# An antibody Fv against a helix-turn-helix protein

The starting design was an antibody Fv of 234 residues, modelled against a largely helical surface of a bacterial helix-turn-helix protein from Caudoviricetes.

Target sequence, possibly a single domain of the protein: MDAKDLIKVINNTFDCNIKSTSRKRELVENRIIYAKIMHNTNIFTLSKIASYIDKDHATIIHYLKQHDNFFKYDDFYKTKYKKIQSLINDYKANYLKELNKCEFKVLRYETE

Starting heavy and light chains: VH: QITLKESGPTLVKPTQTLTLTCSFSGFSLTQPLESVGWIRQPPGKALEWLALIDAINRKSHTTSLKTRLTISKDTSKNQVVLTMTNMDPVDTATYYCARSRVSMVGNILPPDIWGQGTTVTVSS VL: ELVLTQPPSVSAAPGQKVTISCSGSSSKFADEDVSWYQQLPGTAPKLLIYDNMMRPSGIPDRFSGSKSGTSATLGITGLQTGDEADYYCGTEDESLRQWVFGGGTELTVL

Backbone model:
Amino acid sequence: MDAKDLIKVINNTFDCNIKSTSRKRELVENRIIYAKIMHNTNIFTLSKIASYIDKDHATIIHYLKQHDNFFKYDDFYKTKYKKIQSLINDYKANYLKELNKCEFKVLRYETE
Amino acid sequence: QITLKESGPTLVKPTQTLTLTCSFSGFSLTQPLESVGWIRQPPGKALEWLALIDAINRKSHTTSLKTRLTISKDTSKNQVVLTMTNMDPVDTATYYCARSRVSMVGNILPPDIWGQGTTVTVSS
Amino acid sequence: ELVLTQPPSVSAAPGQKVTISCSGSSSKFADEDVSWYQQLPGTAPKLLIYDNMMRPSGIPDRFSGSKSGTSATLGITGLQTGDEADYYCGTEDESLRQWVFGGGTELTVL
């Protein structure tokens, strides 16, 4: 998953900018969602995850701990997280479907 | 090692259609998130981004030249083709093709690997 | 349409520092990531900086990038005569799904 894609999905879904310097609770929650989904890919270091939103490594460690607490005890946060995860899964599925159409078309042409 | 190379005529007459081919290796437009774009540079002037096509056949063209530009790909040959209609002496430039990554949602990432360029002169 | 503005030229002596600015014509530029390119005479452009401050492999750390609001800056320290080149900023105009380059800056090392 590309960080730019995830940031765009979050910003559009919640009408926000997670790269801004604001410390509003709802915006911090959106950054936590970003950090958790990026971490779950197992591709990126914590420092790399932090860099995409102009934060440091320690901030991402804090966000990951906050995610575990919020996901367990805050139903509104849990709903926001699940919404973003579902949208990301839908984008991935649609992209792979479109790529397979292009690849299938090429294979038919070449084998003919 | 990703490489790209531009080919086509070096001289065209005004009103003619220019056709340029980008041949590339080290990646394919069957791979996710890959794209090839075109940039030109008139002698002594700035870079001008022209057009792009990606692996799922999404296309973009610079607004000022959109009606004159067509971009297509032949994935089996690892080639991208740019056509530009109604050439004029002001279109004299070096034309580059370049690889860009694109996001799943269609955001264009920086052109990071460029061909050497091919110089096209438009003169009678 | 987003327009990126750069100074036409800058100069400095060998060993000194120079900065090159890139400003966007729209407030939306604040939300975009900036890239920088070096074009040595007679060559294709080379990517120096992406994502405002990230260096590709092989680019020395004397090249740096930063961005604040609608302005981005390329910094070059320890200037060498081999740094004489044209420098371009670039970004996506997301609303149009197009790439755009700045007008370029000619760096002279005196």

Residues are numbered sequentially along each chain, not by an antibody convention. Every structure and every effect on binding described here came from computation rather than experiment.

The heavy chain's CDR-H3 loop bridged two stretches of the target. Heavy S103 and the backbone of heavy M104 hydrogen-bonded to target D5, while heavy M104 rested against target K92 and Y95, and heavy V105 against target Y91. Heavy P32, L33 and I56 covered the patch around target Y95 and L99, and heavy framework residues T75 and S76 reached target V106 and E110. Light D33, E92 and E94 formed salt bridges with target K19, K4 and K8, respectively.

Each variant was built on and compared with the baseline, meaning the best design up to that point.

## 1. Heavy S103K and M104I

Mutating two CDR-H3 neighbours, heavy S103K and M104I, gave a predicted loss. Both original residues had hydrogen-bonded to target D5, and the methionine had also lain against target K92 and Y95. The variant could not be placed reliably, so its contacts were unknown. A long lysine or a branched isoleucine may have fitted poorly, but their effects could not be separated.

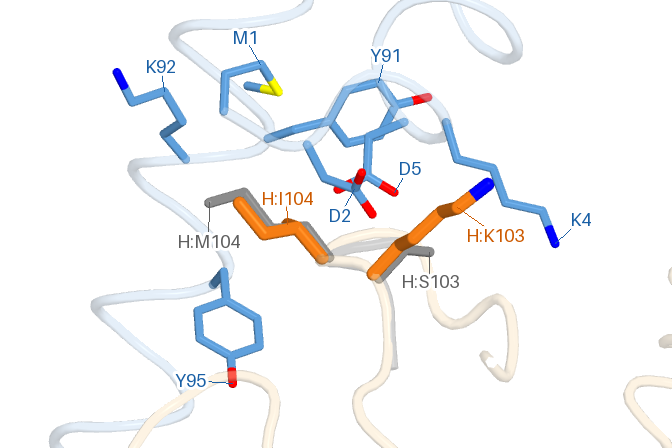
Heavy S103K and M104I laid onto the baseline pose near target D5, K92 and Y95, with old side chains gray, new ones orange and target residues blue. Here and below, any dashes link polar atoms that lie close in one sampled model; only those that persist from model to model count as bonds in the text.

## 2. Heavy N107D

Heavy N107D, in CDR-H3, was predicted to be harmless but no improvement, and was not kept. The asparagine had touched target K4 and hydrogen-bonded to target K8. Aspartate preserved the first contact and turned the second into a salt bridge, but it also brought negative charge close to target D5. Attraction and repulsion plausibly cancelled.

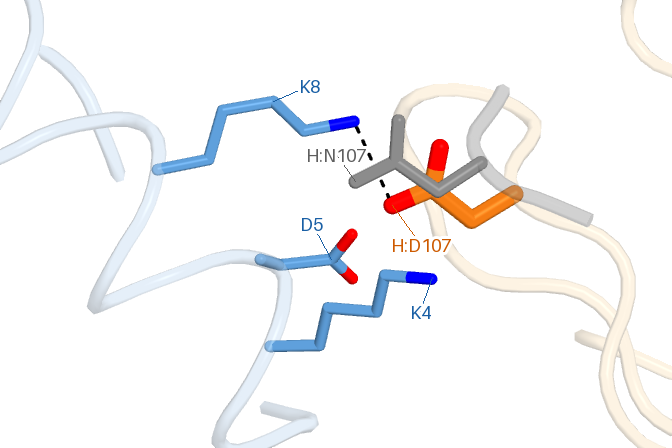
Heavy N107D beside target K4, D5 and K8.

## 3. Heavy I56V

With heavy I56V in CDR-H2, the modelled interaction got weaker. Isoleucine had nestled against target Y95, E98 and L99, and no dependable pose emerged for the variant. Valine is only one carbon smaller, which suggested that this helical patch needed the full reach of isoleucine.

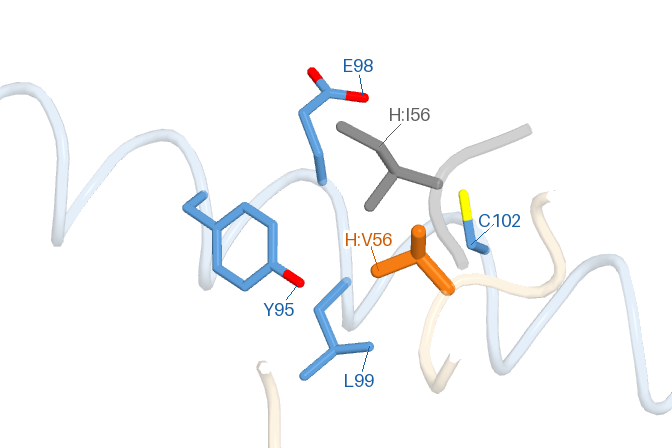
Heavy I56V with target Y95, E98, L99 and C102.

## 4. Heavy M104E

The calculation disfavored heavy M104E in CDR-H3. Methionine had offered a flexible, nonpolar surface to target K92 and Y95 while its backbone bonded to target D5. The variant's placement was uncertain, but glutamate would probably be costly to shield from water here, especially near an acidic residue.

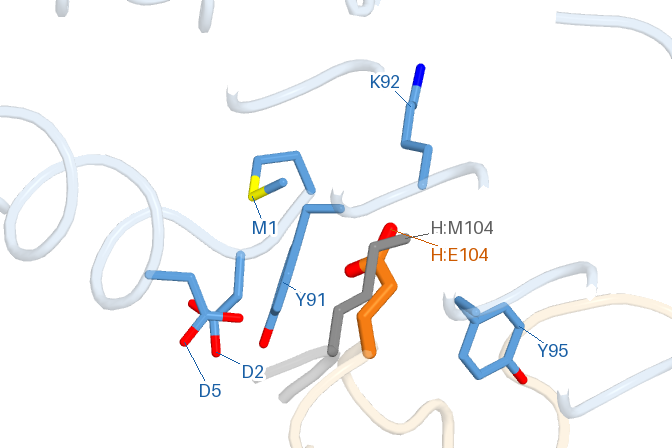
Heavy M104E among target D5, Y91, K92 and Y95.

## 5. Light M54W

Light M54W, in CDR-L2, produced a large predicted gain and became the baseline. The methionine had made no consistent contact with the target. Tryptophan lay across target S47, K48 and S51 and hydrogen-bonded to S51. Elsewhere, light Y50 came against target K48, while light D33 lost its salt bridge to target K19.

Tryptophan combines a broad ring with a hydrogen-bond donor, a useful pairing for a surface made of serines and a lysine's long side chain. Engaging this additional helical patch apparently far outweighed the lost salt bridge.

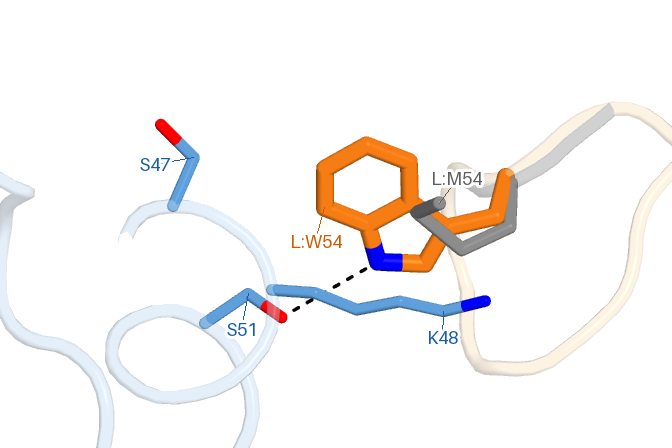
Light M54W beside target S47, K48 and S51, with the earlier binder laid onto the new pose.

## 6. Heavy S103N

Heavy S103N in CDR-H3 was predicted to destabilize the complex. Asparagine kept the serine's hydrogen bond to target D5 and added packing against target D2 and D5, and the backbone of heavy V105 also bonded to D5. However, light Y50 lost its contact with target K48. That loss, or the cost of burying an amide, may have mattered, but the contacts did not clearly explain the result.

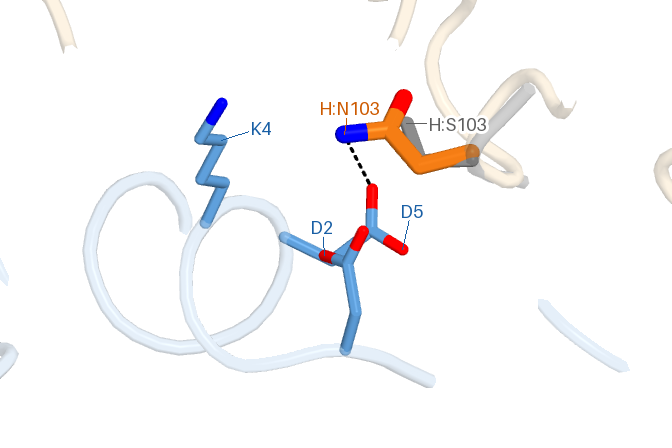
Heavy S103N with target D2, K4 and D5.

## 7. Heavy P32I and V105N

Combining heavy P32I in CDR-H1 with heavy V105N in CDR-H3 brought a large predicted loss. In the baseline, the proline had leaned on target L99 and the valine on target D5 and Y91. No reliable arrangement was found for the variant. Removing proline may have loosened its loop, and asparagine may have been too polar beside the tyrosine ring, but neither mutation was tested alone.

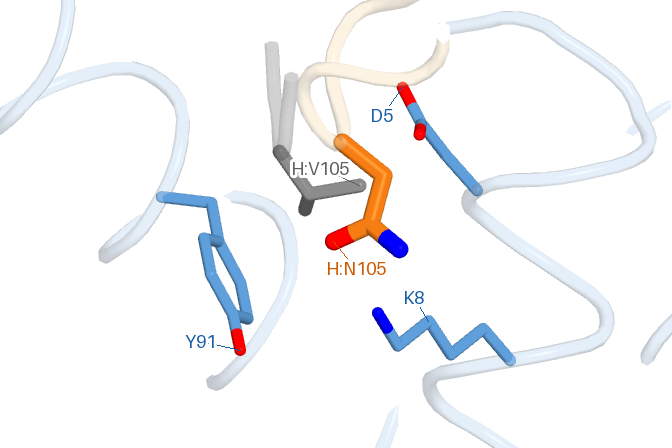
Heavy V105N laid onto the baseline pose near target D5, K8 and Y91.

## 8. Heavy L33I and I56T, light E94R

Heavy L33I, heavy I56T and light E94R together made the modelled interaction much weaker. Heavy L33 and I56 had both contacted target Y95, and light E94 in CDR-L3 had paired with target K8. Without a trustworthy pose, the causes could only be inferred. Threonine shortened heavy position 56, as valine had, and arginine put a positive charge where an acid had faced lysine. The altered branching at heavy position 33 could also have contributed.

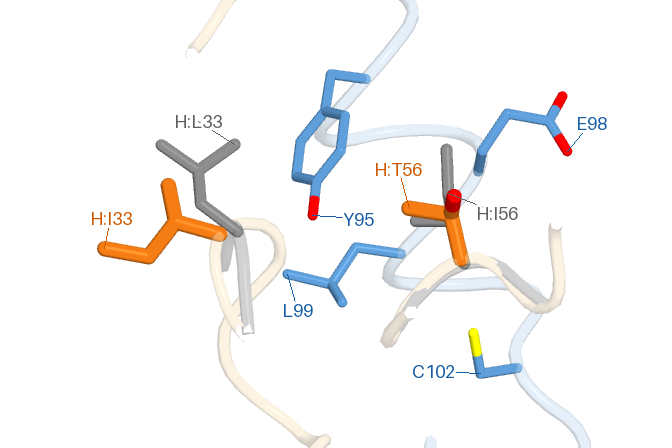
Heavy L33I and I56T laid onto the baseline pose near target Y95, E98 and L99.

## 9. Heavy R58I

The CDR-H2 mutation heavy R58I was predicted to be harmful. Arginine had only grazed target Y95, and isoleucine made no lasting target contact, although heavy M104 gained contact with target Y91. These small shifts did not account for the loss. The arginine may have helped indirectly, through loop shape or longer-range electrostatics.

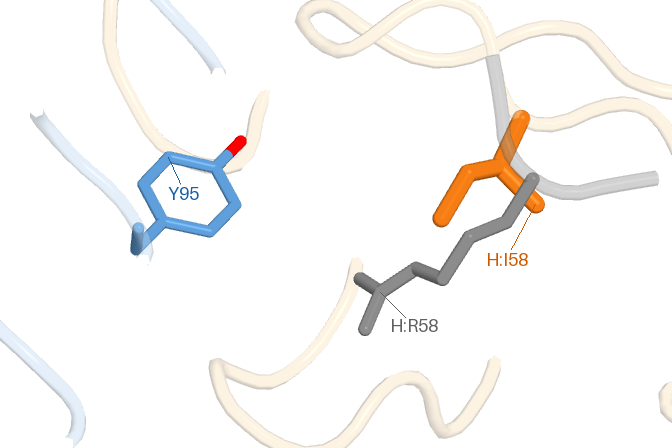
Heavy R58I near target Y95.

## 10. Heavy L33K, S103T and L109Y

Heavy L33K in CDR-H1, with heavy S103T and L109Y in CDR-H3, left predicted binding essentially unchanged, so the baseline stayed. The new side chains all engaged target D2: lysine through a salt bridge, threonine through packing, and tyrosine through packing and a hydrogen bond, where leucine had only brushed it. Light D33 also regained its salt bridge to target K19.

In exchange, heavy position 33 stopped packing against target Y95, keeping only its backbone bond there, and light E32 and E92 lost their salt bridges to target K4. The gains and losses appeared to balance.

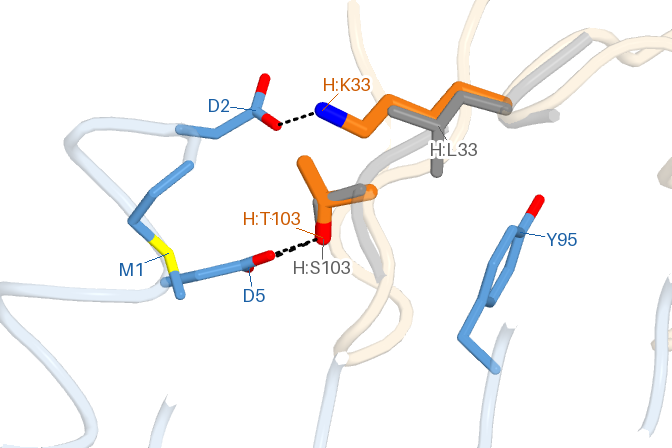
Heavy L33K and S103T with target D2, D5 and Y95.

## 11. Heavy T30I, S103T and V105I

The calculation favored heavy T30I, S103T and V105I, and all three entered the baseline. Heavy position 30, in CDR-H1, remained at the fringe of target L99. In CDR-H3, heavy T103 kept the hydrogen bond to target D5 and added packing against target D2 and D5. Heavy I105 retained valine's contacts with target D5 and Y91 and gained a backbone bond to D5. A closer fit around that aspartate was a plausible explanation, though no single mutation could be credited.

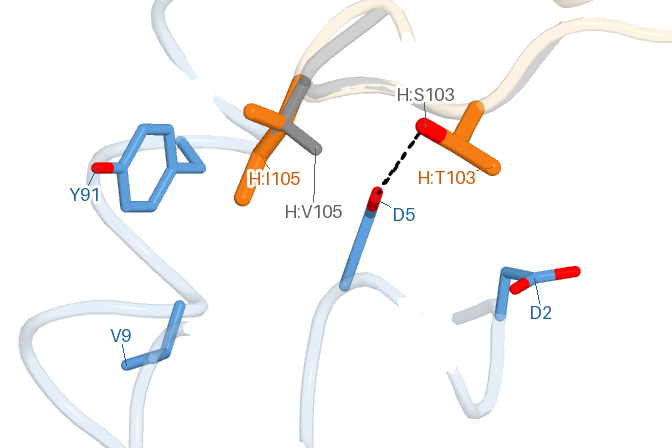
Heavy S103T and V105I with target D2, D5, V9 and Y91.

## 12. Heavy I105L and N107D

Heavy I105L and N107D, both in CDR-H3, were predicted to stabilize the complex and were carried forward. Leucine kept isoleucine's contacts and also reached target K8. Aspartate replaced asparagine's hydrogen bonds to target D5 and K8 with a salt bridge to K8, again sitting near the like charge of D5. Heavy M104 gained packing against target D5 and Y91 and left target M1, while heavy T103 lost its packing against D5.

Heavy N107D alone had been neutral in an earlier baseline. The gain might therefore have come from leucine, or from the two side chains acting together around target K8.

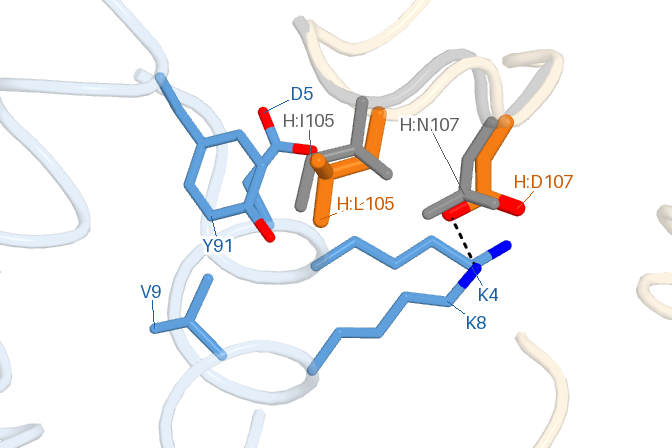
Heavy I105L and N107D with target K4, D5, K8 and Y91.

## 13. Heavy M104I and L105R, light E32W

A large predicted loss followed heavy M104I, heavy L105R and light E32W. Heavy M104 and L105 had formed the nonpolar centre of CDR-H3 against target D5 and Y91, and light E32 in CDR-L1 had paired with target K4. The variant had no well-defined placement. Arginine may have been repelled by target K8, tryptophan could not supply a salt bridge, and isoleucine lacked methionine's reach, but the share of each was unknown.

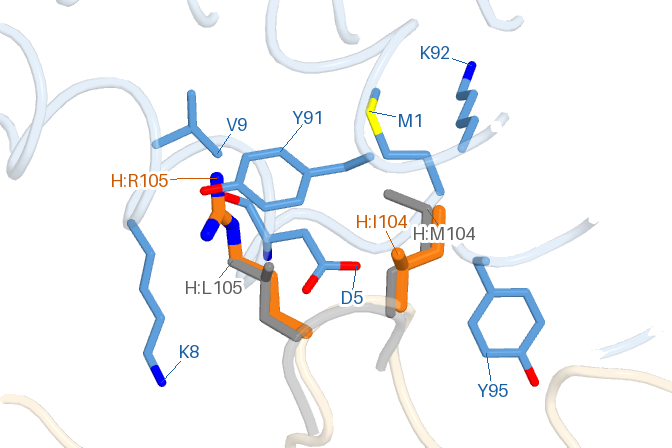
Heavy M104I and L105R laid onto the baseline pose near target D5, K8, Y91 and Y95.

## 14. Heavy L109G and light D51S

Heavy L109G in CDR-H3 and light D51S in CDR-L2 weakened the modelled interaction. Glycine gave up leucine's marginal contact with target D2. Light D51 had hydrogen-bonded to and rested against target Y52, which serine scarcely reached. Contacts shifted elsewhere too: light D31 gained a backbone bond to target K19, but heavy M104 lost contact with target Y91 and heavy L105 with target K8. The missing bond to Y52 or a more flexible CDR-H3 could each have been responsible.

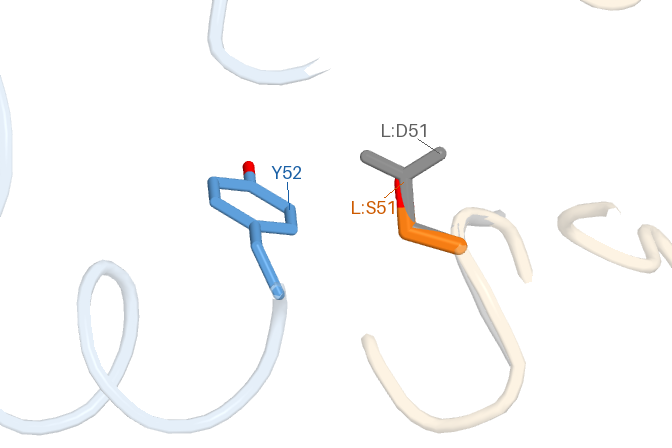
Light D51S beside target Y52.

## The final design and what the target wants

The best design was variant 12, a large predicted gain over the start. It carried heavy T30I, S103T, V105L and N107D, together with light M54W.

Final sequences: VH: QITLKESGPTLVKPTQTLTLTCSFSGFSLIQPLESVGWIRQPPGKALEWLALIDAINRKSHTTSLKTRLTISKDTSKNQVVLTMTNMDPVDTATYYCARSRVTMLGDILPPDIWGQGTTVTVSS VL: ELVLTQPPSVSAAPGQKVTISCSGSSSKFADEDVSWYQQLPGTAPKLLIYDNMWRPSGIPDRFSGSKSGTSATLGITGLQTGDEADYYCGTEDESLRQWVFGGGTELTVL

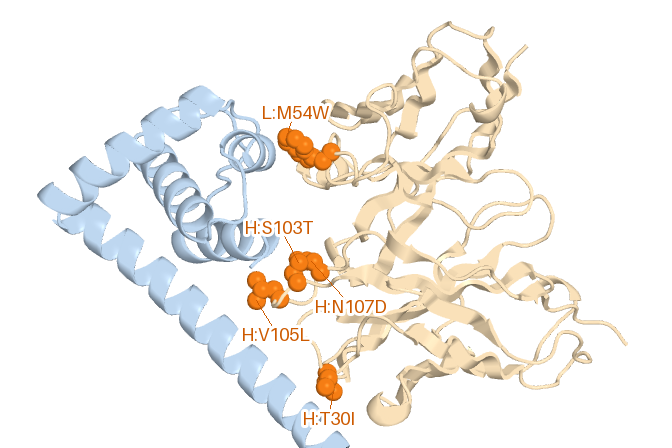
The whole final complex, with the target pale blue, the binder pale orange and side chains that differ from the start as orange spheres.

The clearest predicted preference was for tryptophan at light position 54, covering target S47, K48 and S51. Beside it, light Y50 and D51 supplied hydrogen bonds to target K48 and Y52.

In the heavy chain, the predictions favored a small hydroxyl side chain at 103 facing target D5, with nonpolar methionine at 104 and leucine at 105 against target Y91 and its surroundings. They also favored isoleucine at 56 against target Y95, E98 and L99. Acidic light E32, E92 and E94 complemented target K4 and K8, while heavy position 107 accepted either asparagine or aspartate.

The single mutations argued against shortening heavy I56, placing asparagine at heavy 103 or glutamate at heavy 104, and exchanging heavy R58 for isoleucine. Less directly, the combined mutations argued against polar or positive side chains at heavy 105 and against removing the light-chain acids. Overall, the calculation favored added contact that left the existing nonpolar patches and the charge pairs with target K4 and K8 intact.